Side-chain changes in a minibinder against a PTS system protein

The target is a PTS system protein from Mycoplasmatota, possibly a single domain of it.

Target sequence: MTKKDKFNLVLLTIFTFGFCWLHWHLQNKKRKNIILGKKDLNISDAKSDELISLLGGVDNIISLSAKGSKLIVEVSDKNIVNVNQIKSKKIASGIMISTSKITLIMGEQAHSYAQKFNK

Starting binder sequence: SWEAQEQLNIVRAGRMMLFMMRSMLQNDLELAADDPDEAYKMEIRNMISMASDIIDMAEELEAEYEEELAQ

Predicted structure:
């Protein structure tokens, strides 16, 4: 009821939630690391170079971005993209080809490829 | 007073930490949108709700201190 009592209650509540959050965060970080061990979120230079080569080389790639589970690649010449090897190497589970864009359905790795390419 | 200003600053700092924690939880929920583990997502939602409630409590207390200091 007093302002001092409210101050103490709010601080106690913040502290209690903070420790619960920290515990959850550390536990979730361990869970996230296990999931990341199954999913290579740090795409190696070799994997990145392989995809770039299959897309016709860096000179053929106008833009490369991720949207959800999809890697959207804008290319100069879609005919030199090695779609068959992208499928056979299981880099993507689905490939959609439009006029100047190739969409690779690959799940969570899409953001890793986009991040690696744009760095 | 000096003590009231110090206590207000402490509550504000606590609320800012809660904003940061809630923002991290909201991002975690967004990243988990396709995760089949519904219990995990519900845990995140519950923590966001609790953080929001505590932020509201802190804001009310801050308003009381701000009124006191304005006099």
């Amino acid at each position: 009821m007093t302002k001092k009592d409210k101050f103490n209650l709010v601080l106690l509540t913040i502290f209690t939630f903070g420790f619960c959050w920290l515990h959850w965060h550390l536990q979730n970080k361990k869970r996230k690391n296990i999931i990341l061990g199954k999913k290579d979120l740090n795409i190696s230079d070799a994997k990145s170079d392989e995809l770039i080569s299959l897309l016709g080389g860096v000179d053929n790639i106008i833009s490369l971005s991720a949207k959800g589970s999809k890697l959207i690649v804008e290319v100069s010449d879609k005919n030199i993209v090695n779609v068959n090897q992208i499928k056979s190497k299981k880099i993507a589970s689905g490939i959609m080809i439009s006029t100047s864009k190739i969409t690779l359905i690959m799940g969570e790795q899409a953001h890793s490829y986009a991040q690696k390419f744009n760095k | 007073s000096w003590e009231a200003q110090e206590q207000l600053n402490i509550v504000r700092a606590g609320r800012m930490m809660l904003f940061m924690m809630r923002s991290m939880l909201q991002n975690d929920l967004e990243l988990a949108a396709d995760d089949p583990d519904e219990a995990y997502k519900m845990e995140i939602r519950n923590m966001i709700s609790m953080a929001s409630d505590i932020i509201d409590m802190a804001e009310e207390l801050e308003a009381e201190y701000e009124e006191e200091l304005a006099q």

All structures and binding effects described here are computed, not measured.

Q: Step 1 changes binder Gln7, which rests against target Phe7 from the binder's first helix. If we make Gln7Glu, do we lose predicted affinity?

A: No, it is about the same, and the starting design stays. Glu7 keeps the Phe7 contact and adds a salt bridge to target Lys4. Exposed charge pairs compete with water, which may explain the lack of gain.

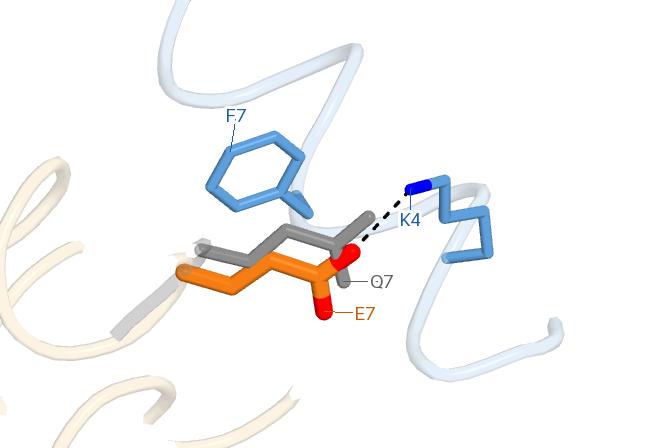
Gln7Glu beside target Lys4 and Phe7, with the old side chain gray, the new one orange and target residues blue. Only one of the repeated predictions is pictured each time, with dashes for its possible hydrogen bonds; the text counts only contacts that most of the models share.

Q: In step 2, is predicted binding preserved, improved or reduced following Ala51Ser, where the binder's second helix meets target Phe17?

A: Preserved, and the change is set aside. Serine still touches Phe17 and is probably small enough to fit where alanine does.

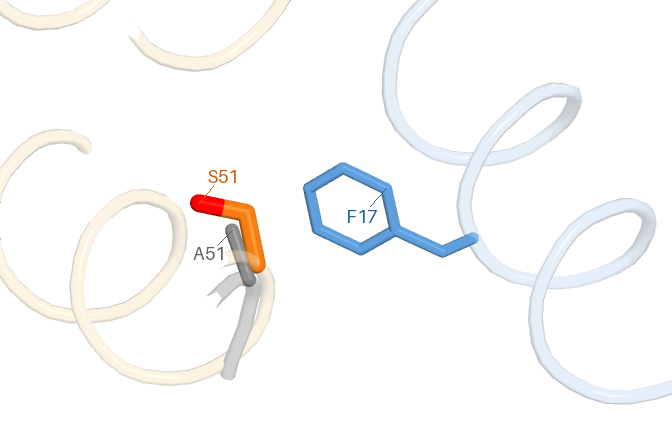
Ala51Ser beside target Phe17.

Q: Step 3 changes Asp35, a residue in the binder's connecting loop that forms a salt bridge with target Arg31. Would Asp35Glu make modelled binding worse or better?

A: Better, and this becomes the best design so far. Glu35 leaves Arg31 to lie against target Ile35 and pair with target Lys38. Binder Leu31 and Tyr40 gain contacts with target Lys39 and Ile35 respectively, while binder Asp28 loses target Trp24. The extra methylene probably lets the acid reach farther along the target helix.

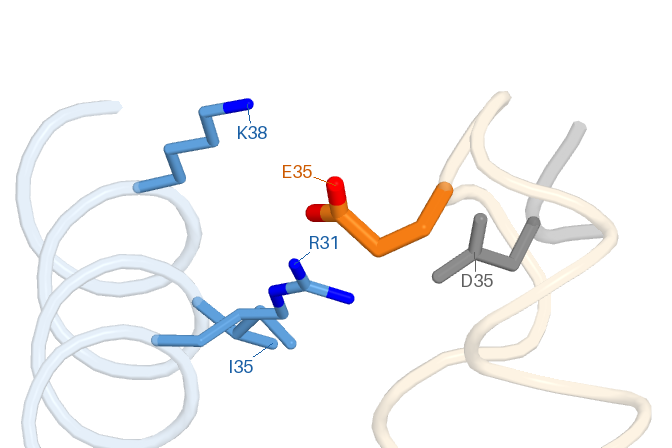
Asp35Glu with target Arg31, Ile35 and Lys38.

Q: Step 4 combines Gln7Glu, Leu18Met and Glu43Lys. Gln7 touches target Phe7, first-helix Leu18 meets target Ile14 and Phe17, and second-helix Glu43 hydrogen-bonds to target Trp24. Do we lose predicted affinity?

A: No, it holds, but the changes are not kept. Glu7 pairs with target Lys4, Met18 retains leucine's partners, and Lys43 lies against Trp24 without the hydrogen bond. Binder Glu35 trades target Ile35 and Lys38 for Arg31, so gains and losses may cancel.

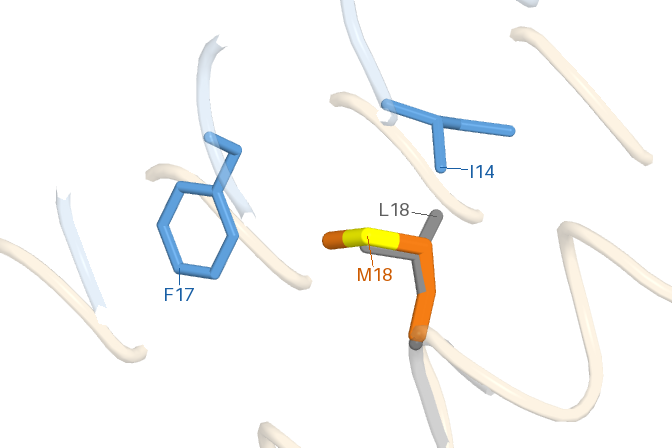
Leu18Met with target Ile14 and Phe17, the old binder overlaid on the new pose.

Q: Step 5 returns to Gln7Glu, beside target Phe7, now with binder Glu35 in place. Is predicted binding preserved, improved or reduced?

A: Preserved, so Gln7 stays. The salt bridge to target Lys4 forms again and the Phe7 contact remains, but the added charge seems worth little by itself.

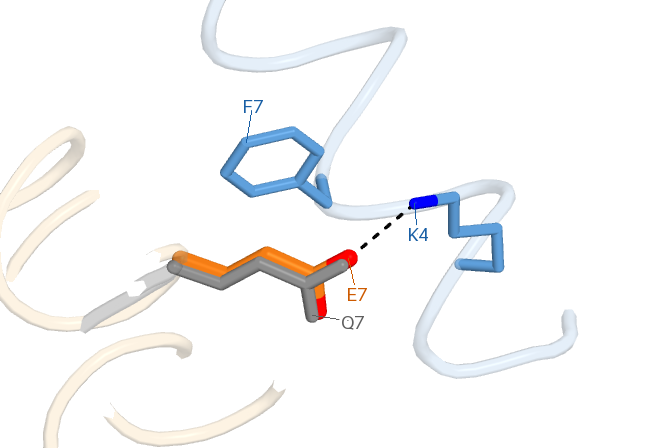
Gln7Glu with target Lys4 and Phe7, the old binder overlaid on the new pose.

Q: Step 6 makes Gln7Glu, Leu31Ile and Glu68Gln. Gln7 touches target Phe7, Leu31 meets target Lys39 from late in the first helix, and Glu68 pairs with target Lys3 from late in the second. Would modelled binding be worse or better?

A: Neither, and nothing is carried forward. Glu7 adds target Lys4, Ile31 adds target Leu36, and Gln68 hydrogen-bonds to Lys3, perhaps partly replacing the lost salt bridge.

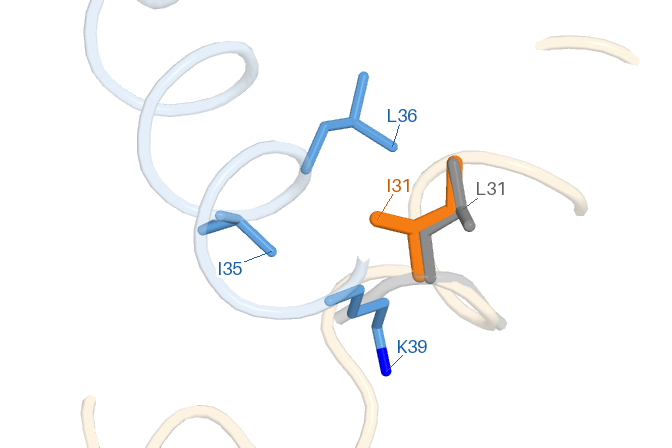
Leu31Ile with target Ile35, Leu36 and Lys39.

Q: Step 7 makes Met21Val, Ala32Phe and Ala58Gly. First-helix Met21 lies across target Phe17, Gly18 and Trp21, while Ala32 and Ala58 only graze target Ile35 and Val10 respectively. Do we lose predicted affinity?

A: Yes, it falls, and the changes are dropped. Val21 no longer reaches Gly18, and binder Leu18 loses target Ile14, although Phe32 settles against target Lys32 and Ile35. Valine's shorter reach or a helix loosened by glycine could be responsible.

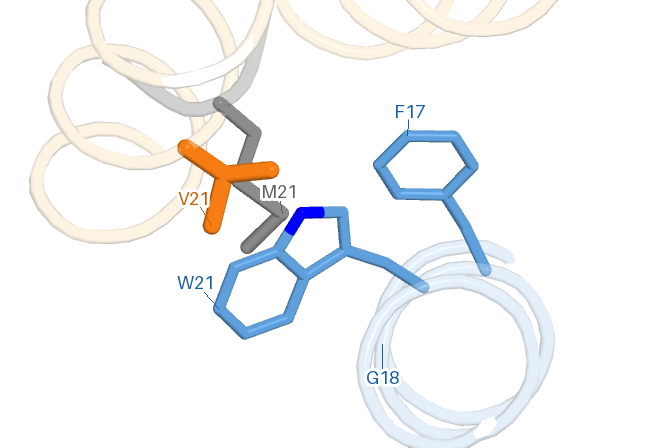
Met21Val with target Phe17, Gly18 and Trp21.

Q: Step 8 puts Tyr40Ile, Glu43Asp and Ala51Gly in the second helix. Tyr40 spans target Trp24, Asn28, Arg31 and Ile35, Glu43 hydrogen-bonds to Trp24, and Ala51 touches target Phe17. Is predicted binding preserved, improved or reduced?

A: Greatly reduced, and the variant is discarded. It cannot be placed reliably on the target, so its contacts are unknown. Losing the broad ring, shortening the acid and adding a flexible glycine are all plausible causes.

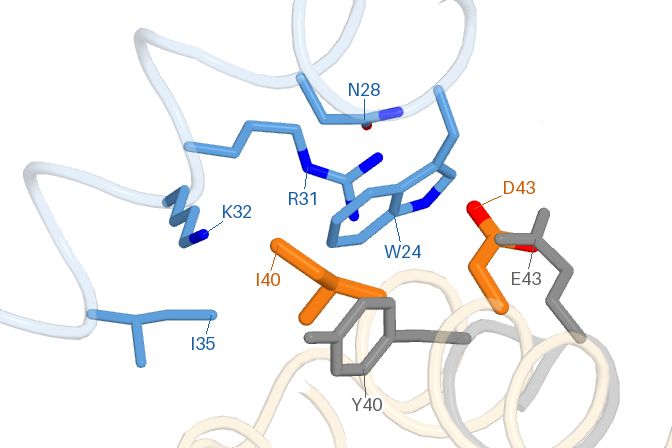
Tyr40Ile and Glu43Asp with target Trp24, Asn28, Arg31, Lys32 and Ile35.

Q: Step 9 makes Asp37Thr, Ile54Val and Ala58Gly. Loop residue Asp37 pairs with target Arg31. In the second helix, Ile54 contacts target Thr13 and Phe17, and Ala58 brushes target Val10. Would modelled binding be worse or better?

A: Far worse, with no dependable bound arrangement, and none is kept. Removing the loop charge while trimming nonpolar side chains may weaken separate parts of the interface at once.

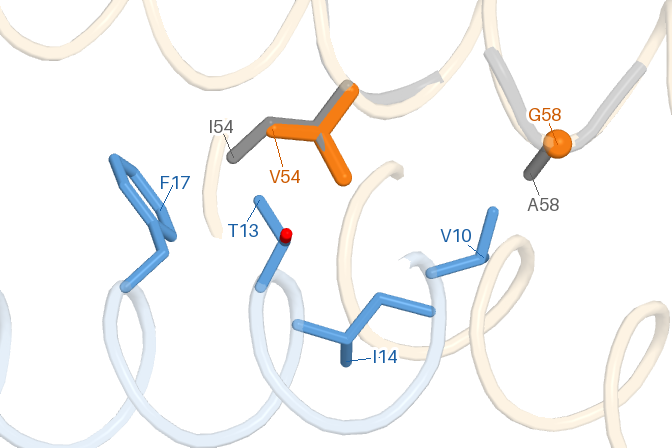
Ile54Val and Ala58Gly overlaid on the earlier pose, with target Val10, Thr13, Ile14 and Phe17.

Q: Step 10 makes Leu31Ala, Tyr40Phe and Glu43His. Leu31 touches target Lys39, Tyr40 spans target Trp24, Asn28, Arg31 and Ile35, and Glu43 hydrogen-bonds to Trp24. Do we lose predicted affinity?

A: Yes, it falls, and the set is dropped. Ala31 only skims target Ile35 and Leu36, Phe40 loses Asn28, and His43 touches Trp24 without the hydrogen bond. Binder Glu35 also switches from target Lys38 to Arg31. Sparser packing around the binder's loop is a likely cause.

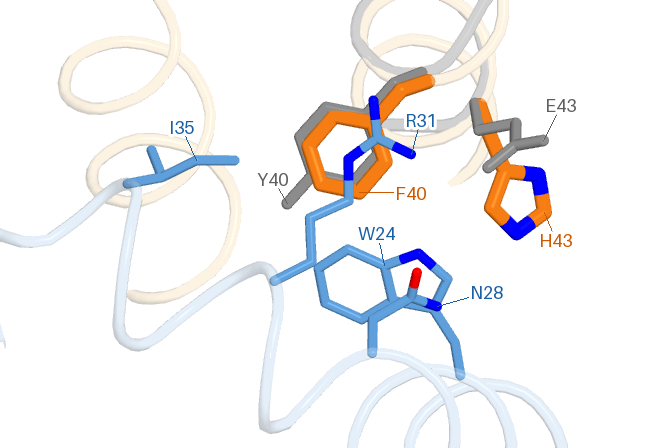
Tyr40Phe and Glu43His with target Trp24, Asn28, Arg31 and Ile35, the old binder overlaid on the new pose.

Q: Step 11 makes Leu31Gln, Met47Tyr and Ile54Tyr. Leu31 meets target Lys39, second-helix Met47 touches target Phe17 and Trp24, and Ile54 touches target Thr13 and Phe17. Is predicted binding preserved, improved or reduced?

A: Sharply reduced, so the changes are discarded. No trustworthy complex emerges to explain why, but the bulky tyrosines may crowd Phe17.

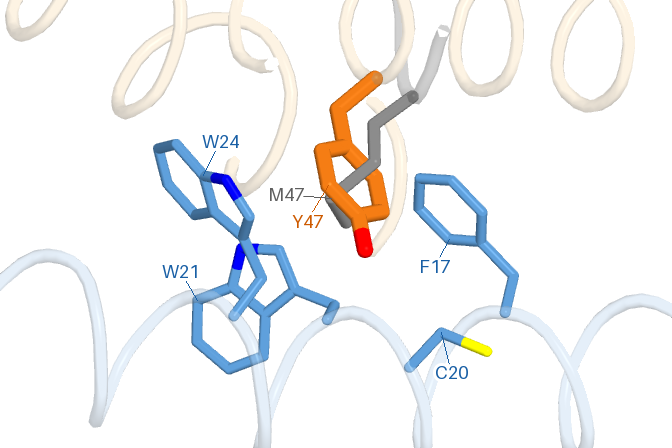
Met47Tyr with target Phe17, Cys20, Trp21 and Trp24.

Q: Step 12 changes binder Tyr65, which lies against target Lys3 and Phe7 near the end of the second helix. Would Tyr65Asp make modelled binding worse or better?

A: Worse, so tyrosine stays. Asp65 forms a salt bridge with Lys3 but loses Phe7. This lone change suggests that the ring's packing is worth more here than a charge pair.

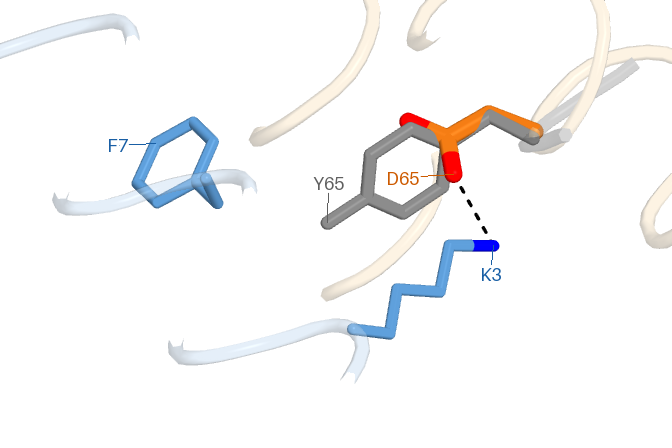
Tyr65Asp with target Lys3 and Phe7.

Q: Step 13 makes Glu35Phe, Ala58Val and Tyr65Asp. Glu35 engages target Ile35 and Lys38, Ala58 grazes target Val10, and Tyr65 touches target Lys3 and Phe7. Do we lose predicted affinity?

A: Yes, it falls, and none is kept. Phe35 contacts target Ile34 and Ile35 but gives up the Lys38 salt bridge, and Val58 reaches target Ile14. Asp65 again loses Phe7. Since Tyr65Asp is unfavorable alone, the other changes cannot be judged separately.

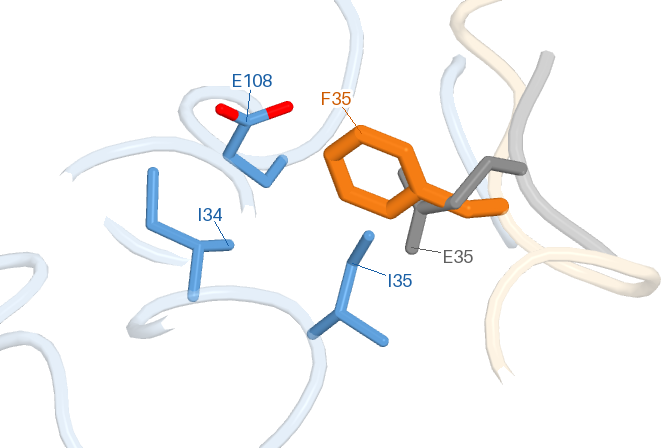
Glu35Phe with target Ile34, Ile35 and Glu108, the old binder overlaid on the new pose.

Q: In step 14, is predicted binding preserved, improved or reduced following Leu31Ile alone, where leucine touches target Lys39?

A: Preserved, and leucine stays. Ile31 keeps Lys39, adds a backbone hydrogen bond to it and reaches target Leu36. These similarly sized nonpolar side chains appear interchangeable in this setting.

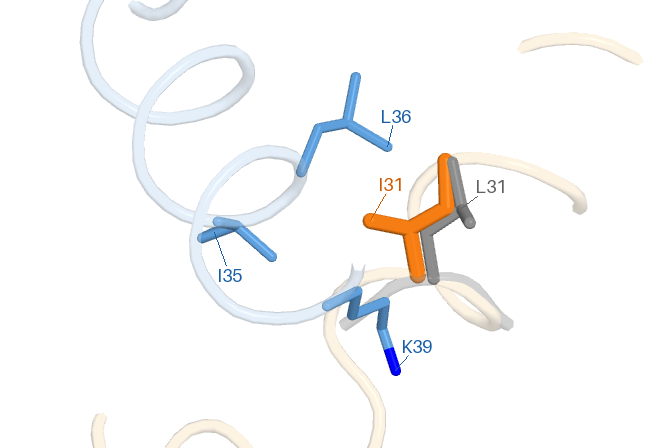
Leu31Ile beside target Ile35, Leu36 and Lys39.

Q: Step 15 makes Gln7Ile, Met47Asp and Ile54Phe. Gln7 meets target Phe7, Met47 meets target Phe17 and Trp24, and Ile54 meets target Thr13 and Phe17. Would modelled binding be worse or better?

A: Far worse, with no reliable placement, and the set is dropped. Burying aspartate among aromatic rings is probably costly, and Phe54 may be too large, though neither effect is isolated.

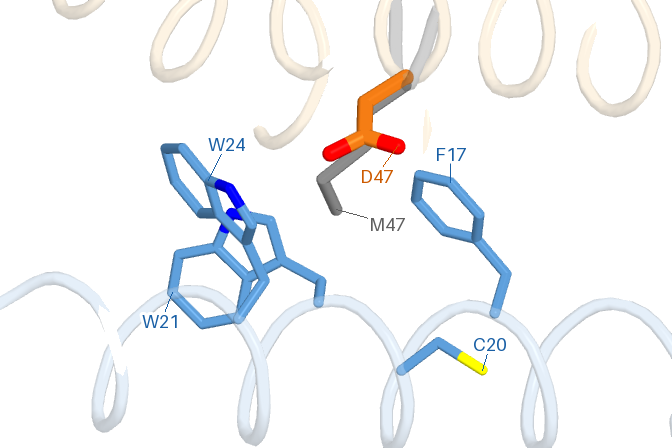
Met47Asp overlaid on the earlier pose, with target Phe17, Cys20, Trp21 and Trp24.

Q: Step 16 makes Gln7Met, Met24Phe and Met50Leu, at positions touching target Phe7, Trp21 and Phe17 respectively. Do we lose predicted affinity?

A: No, it stays about level, and the best design so far stands. Each new side chain keeps its predecessor's partner, although binder Leu31 loses target Lys39. These positions seem to accept other nonpolar shapes.

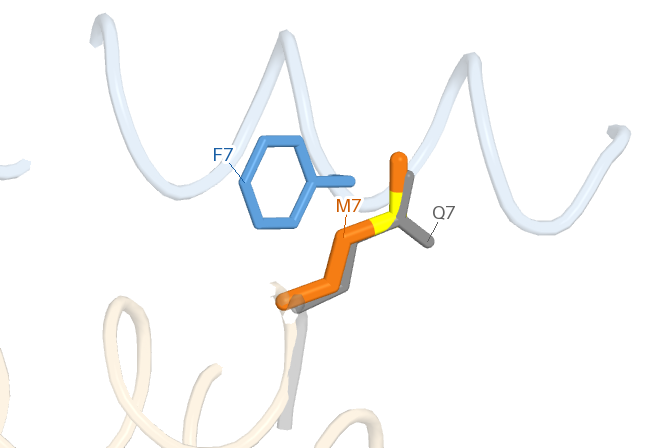
Gln7Met beside target Phe7.

Q: Step 17 makes Trp2Pro, Gln7Glu and Leu18Met. Trp2, at the start of the first helix, has no lasting target contact. Gln7 touches target Phe7, and Leu18 touches target Ile14 and Phe17. Is predicted binding preserved, improved or reduced?

A: Improved, and all three join Glu35 in the best design so far. Glu7 adds the salt bridge to target Lys4, Met18 keeps leucine's partners, and Pro2 makes no steady contact. The contacts do not explain the gain, since Glu7 and Met18 make the same ones in step 4. Proline may suit the start of a helix, but it is not tested alone.

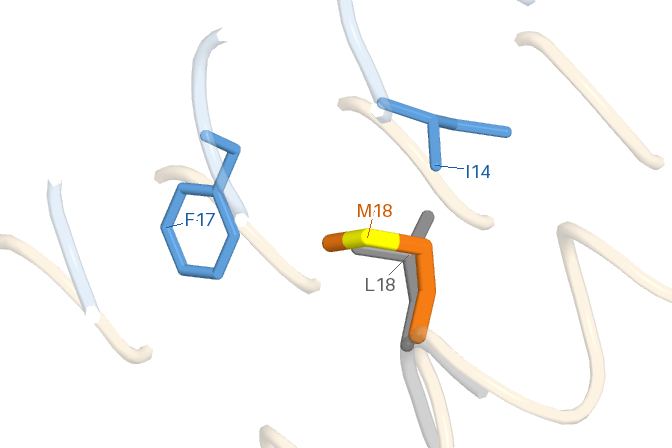
Leu18Met beside target Ile14 and Phe17.

Q: Step 18 makes Ala32Asp, Glu35Gln and Tyr65Glu. Ala32 brushes target Ile35, Glu35 engages target Ile35 and Lys38, and Tyr65 lies against target Lys3 and Phe7. Would modelled binding be worse or better?

A: Far worse, and the changes are discarded. With no credible complex, the cause is uncertain. Gln35 cannot form the Lys38 salt bridge, and an acid at binder position 65 probably sacrifices ring packing, as in step 12.

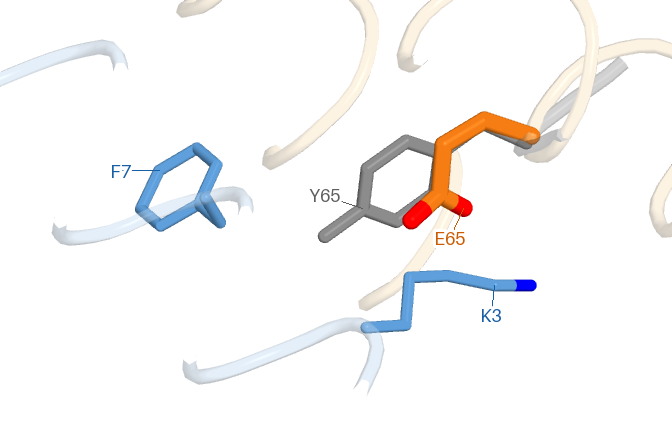
Tyr65Glu overlaid on the earlier pose, with target Lys3 and Phe7.

Q: Step 19 makes Leu31Ile, Glu43Lys and Ala51Ser. Leu31 now touches target Leu36 and has a backbone hydrogen bond with target Lys39. Glu43 hydrogen-bonds to target Trp24, and Ala51 meets target Phe17. Do we lose predicted affinity?

A: No, we are predicted to gain it, and all three are kept. Ile31 nestles against target Lys32, Ile35 and Leu36, Lys43 lies along Trp24, and Ser51 retains Phe17. Binder Asp28 and Tyr40 gain hydrogen bonds to target Trp24 and Asn28 respectively, while binder Asp34 loses a salt bridge to target Lys39. Each change appears earlier without benefit, alone or in a group, so the gain may depend on their combination or on the changes already kept.

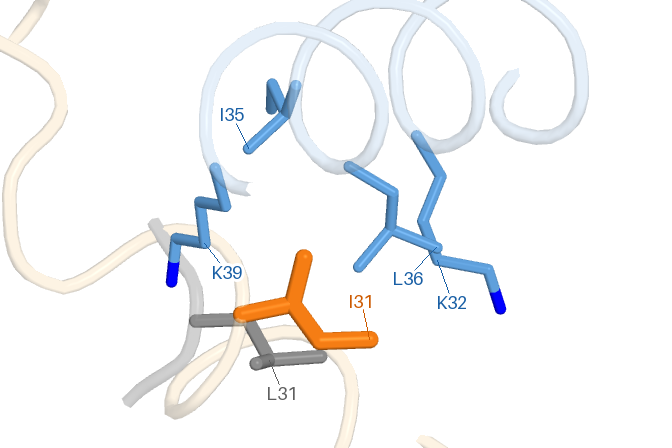
Leu31Ile with target Lys32, Ile35, Leu36 and Lys39.

The best design overall comes from step 19 and is predicted to bind far better than the start. It carries Trp2Pro, Gln7Glu, Leu18Met, Leu31Ile, Asp35Glu, Glu43Lys and Ala51Ser.

Final binder sequence: SPEAQEELNIVRAGRMMMFMMRSMLQNDLEIAADEPDEAYKMKIRNMISMSSDIIDMAEELEAEYEEELAQ

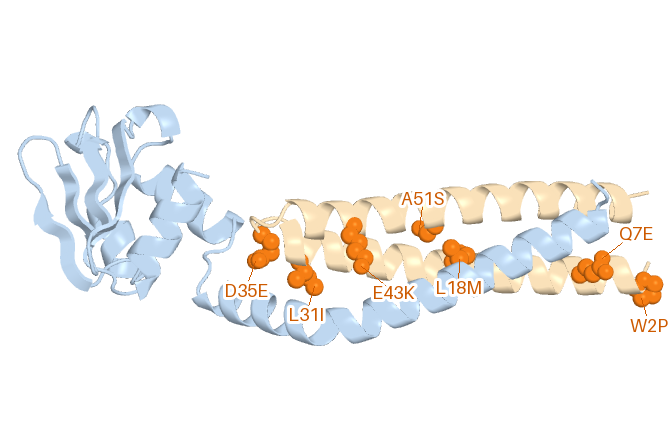
The final complex, with the target pale blue, the binder pale orange and side chains that differ from the start as orange spheres.

The predictions favor a binder that covers target Phe7, Phe17, Trp21 and Trp24 with mostly nonpolar side chains. Around Phe17, they favor methionine at binder positions 21 and 47, isoleucine at 54, methionine or leucine at 18, and a small alanine or serine at 51. Tyrosine suits position 40, beside target Trp24 and Asn28, and position 65, beside target Phe7. Leucine or isoleucine suits position 31, while binder positions 7, 24 and 50 appear more tolerant.

At the edges, the predictions favor acids facing the target's positive charges. The clearest case is binder Glu35 reaching target Lys38, and binder Glu7, Asp37, Glu64 and Glu68 pair with target Lys4, Arg31, Lys6 and Lys3 respectively. An added salt bridge is not enough by itself, and trading binder Tyr65 for one is disfavored. On evidence from grouped changes only, the predictions also argue against glycine within the binder's second helix, smaller side chains at 21, 31, 40 or 54, aromatic rings at 47 or 54, a charge at 47, and removing the acids at 35 or 37.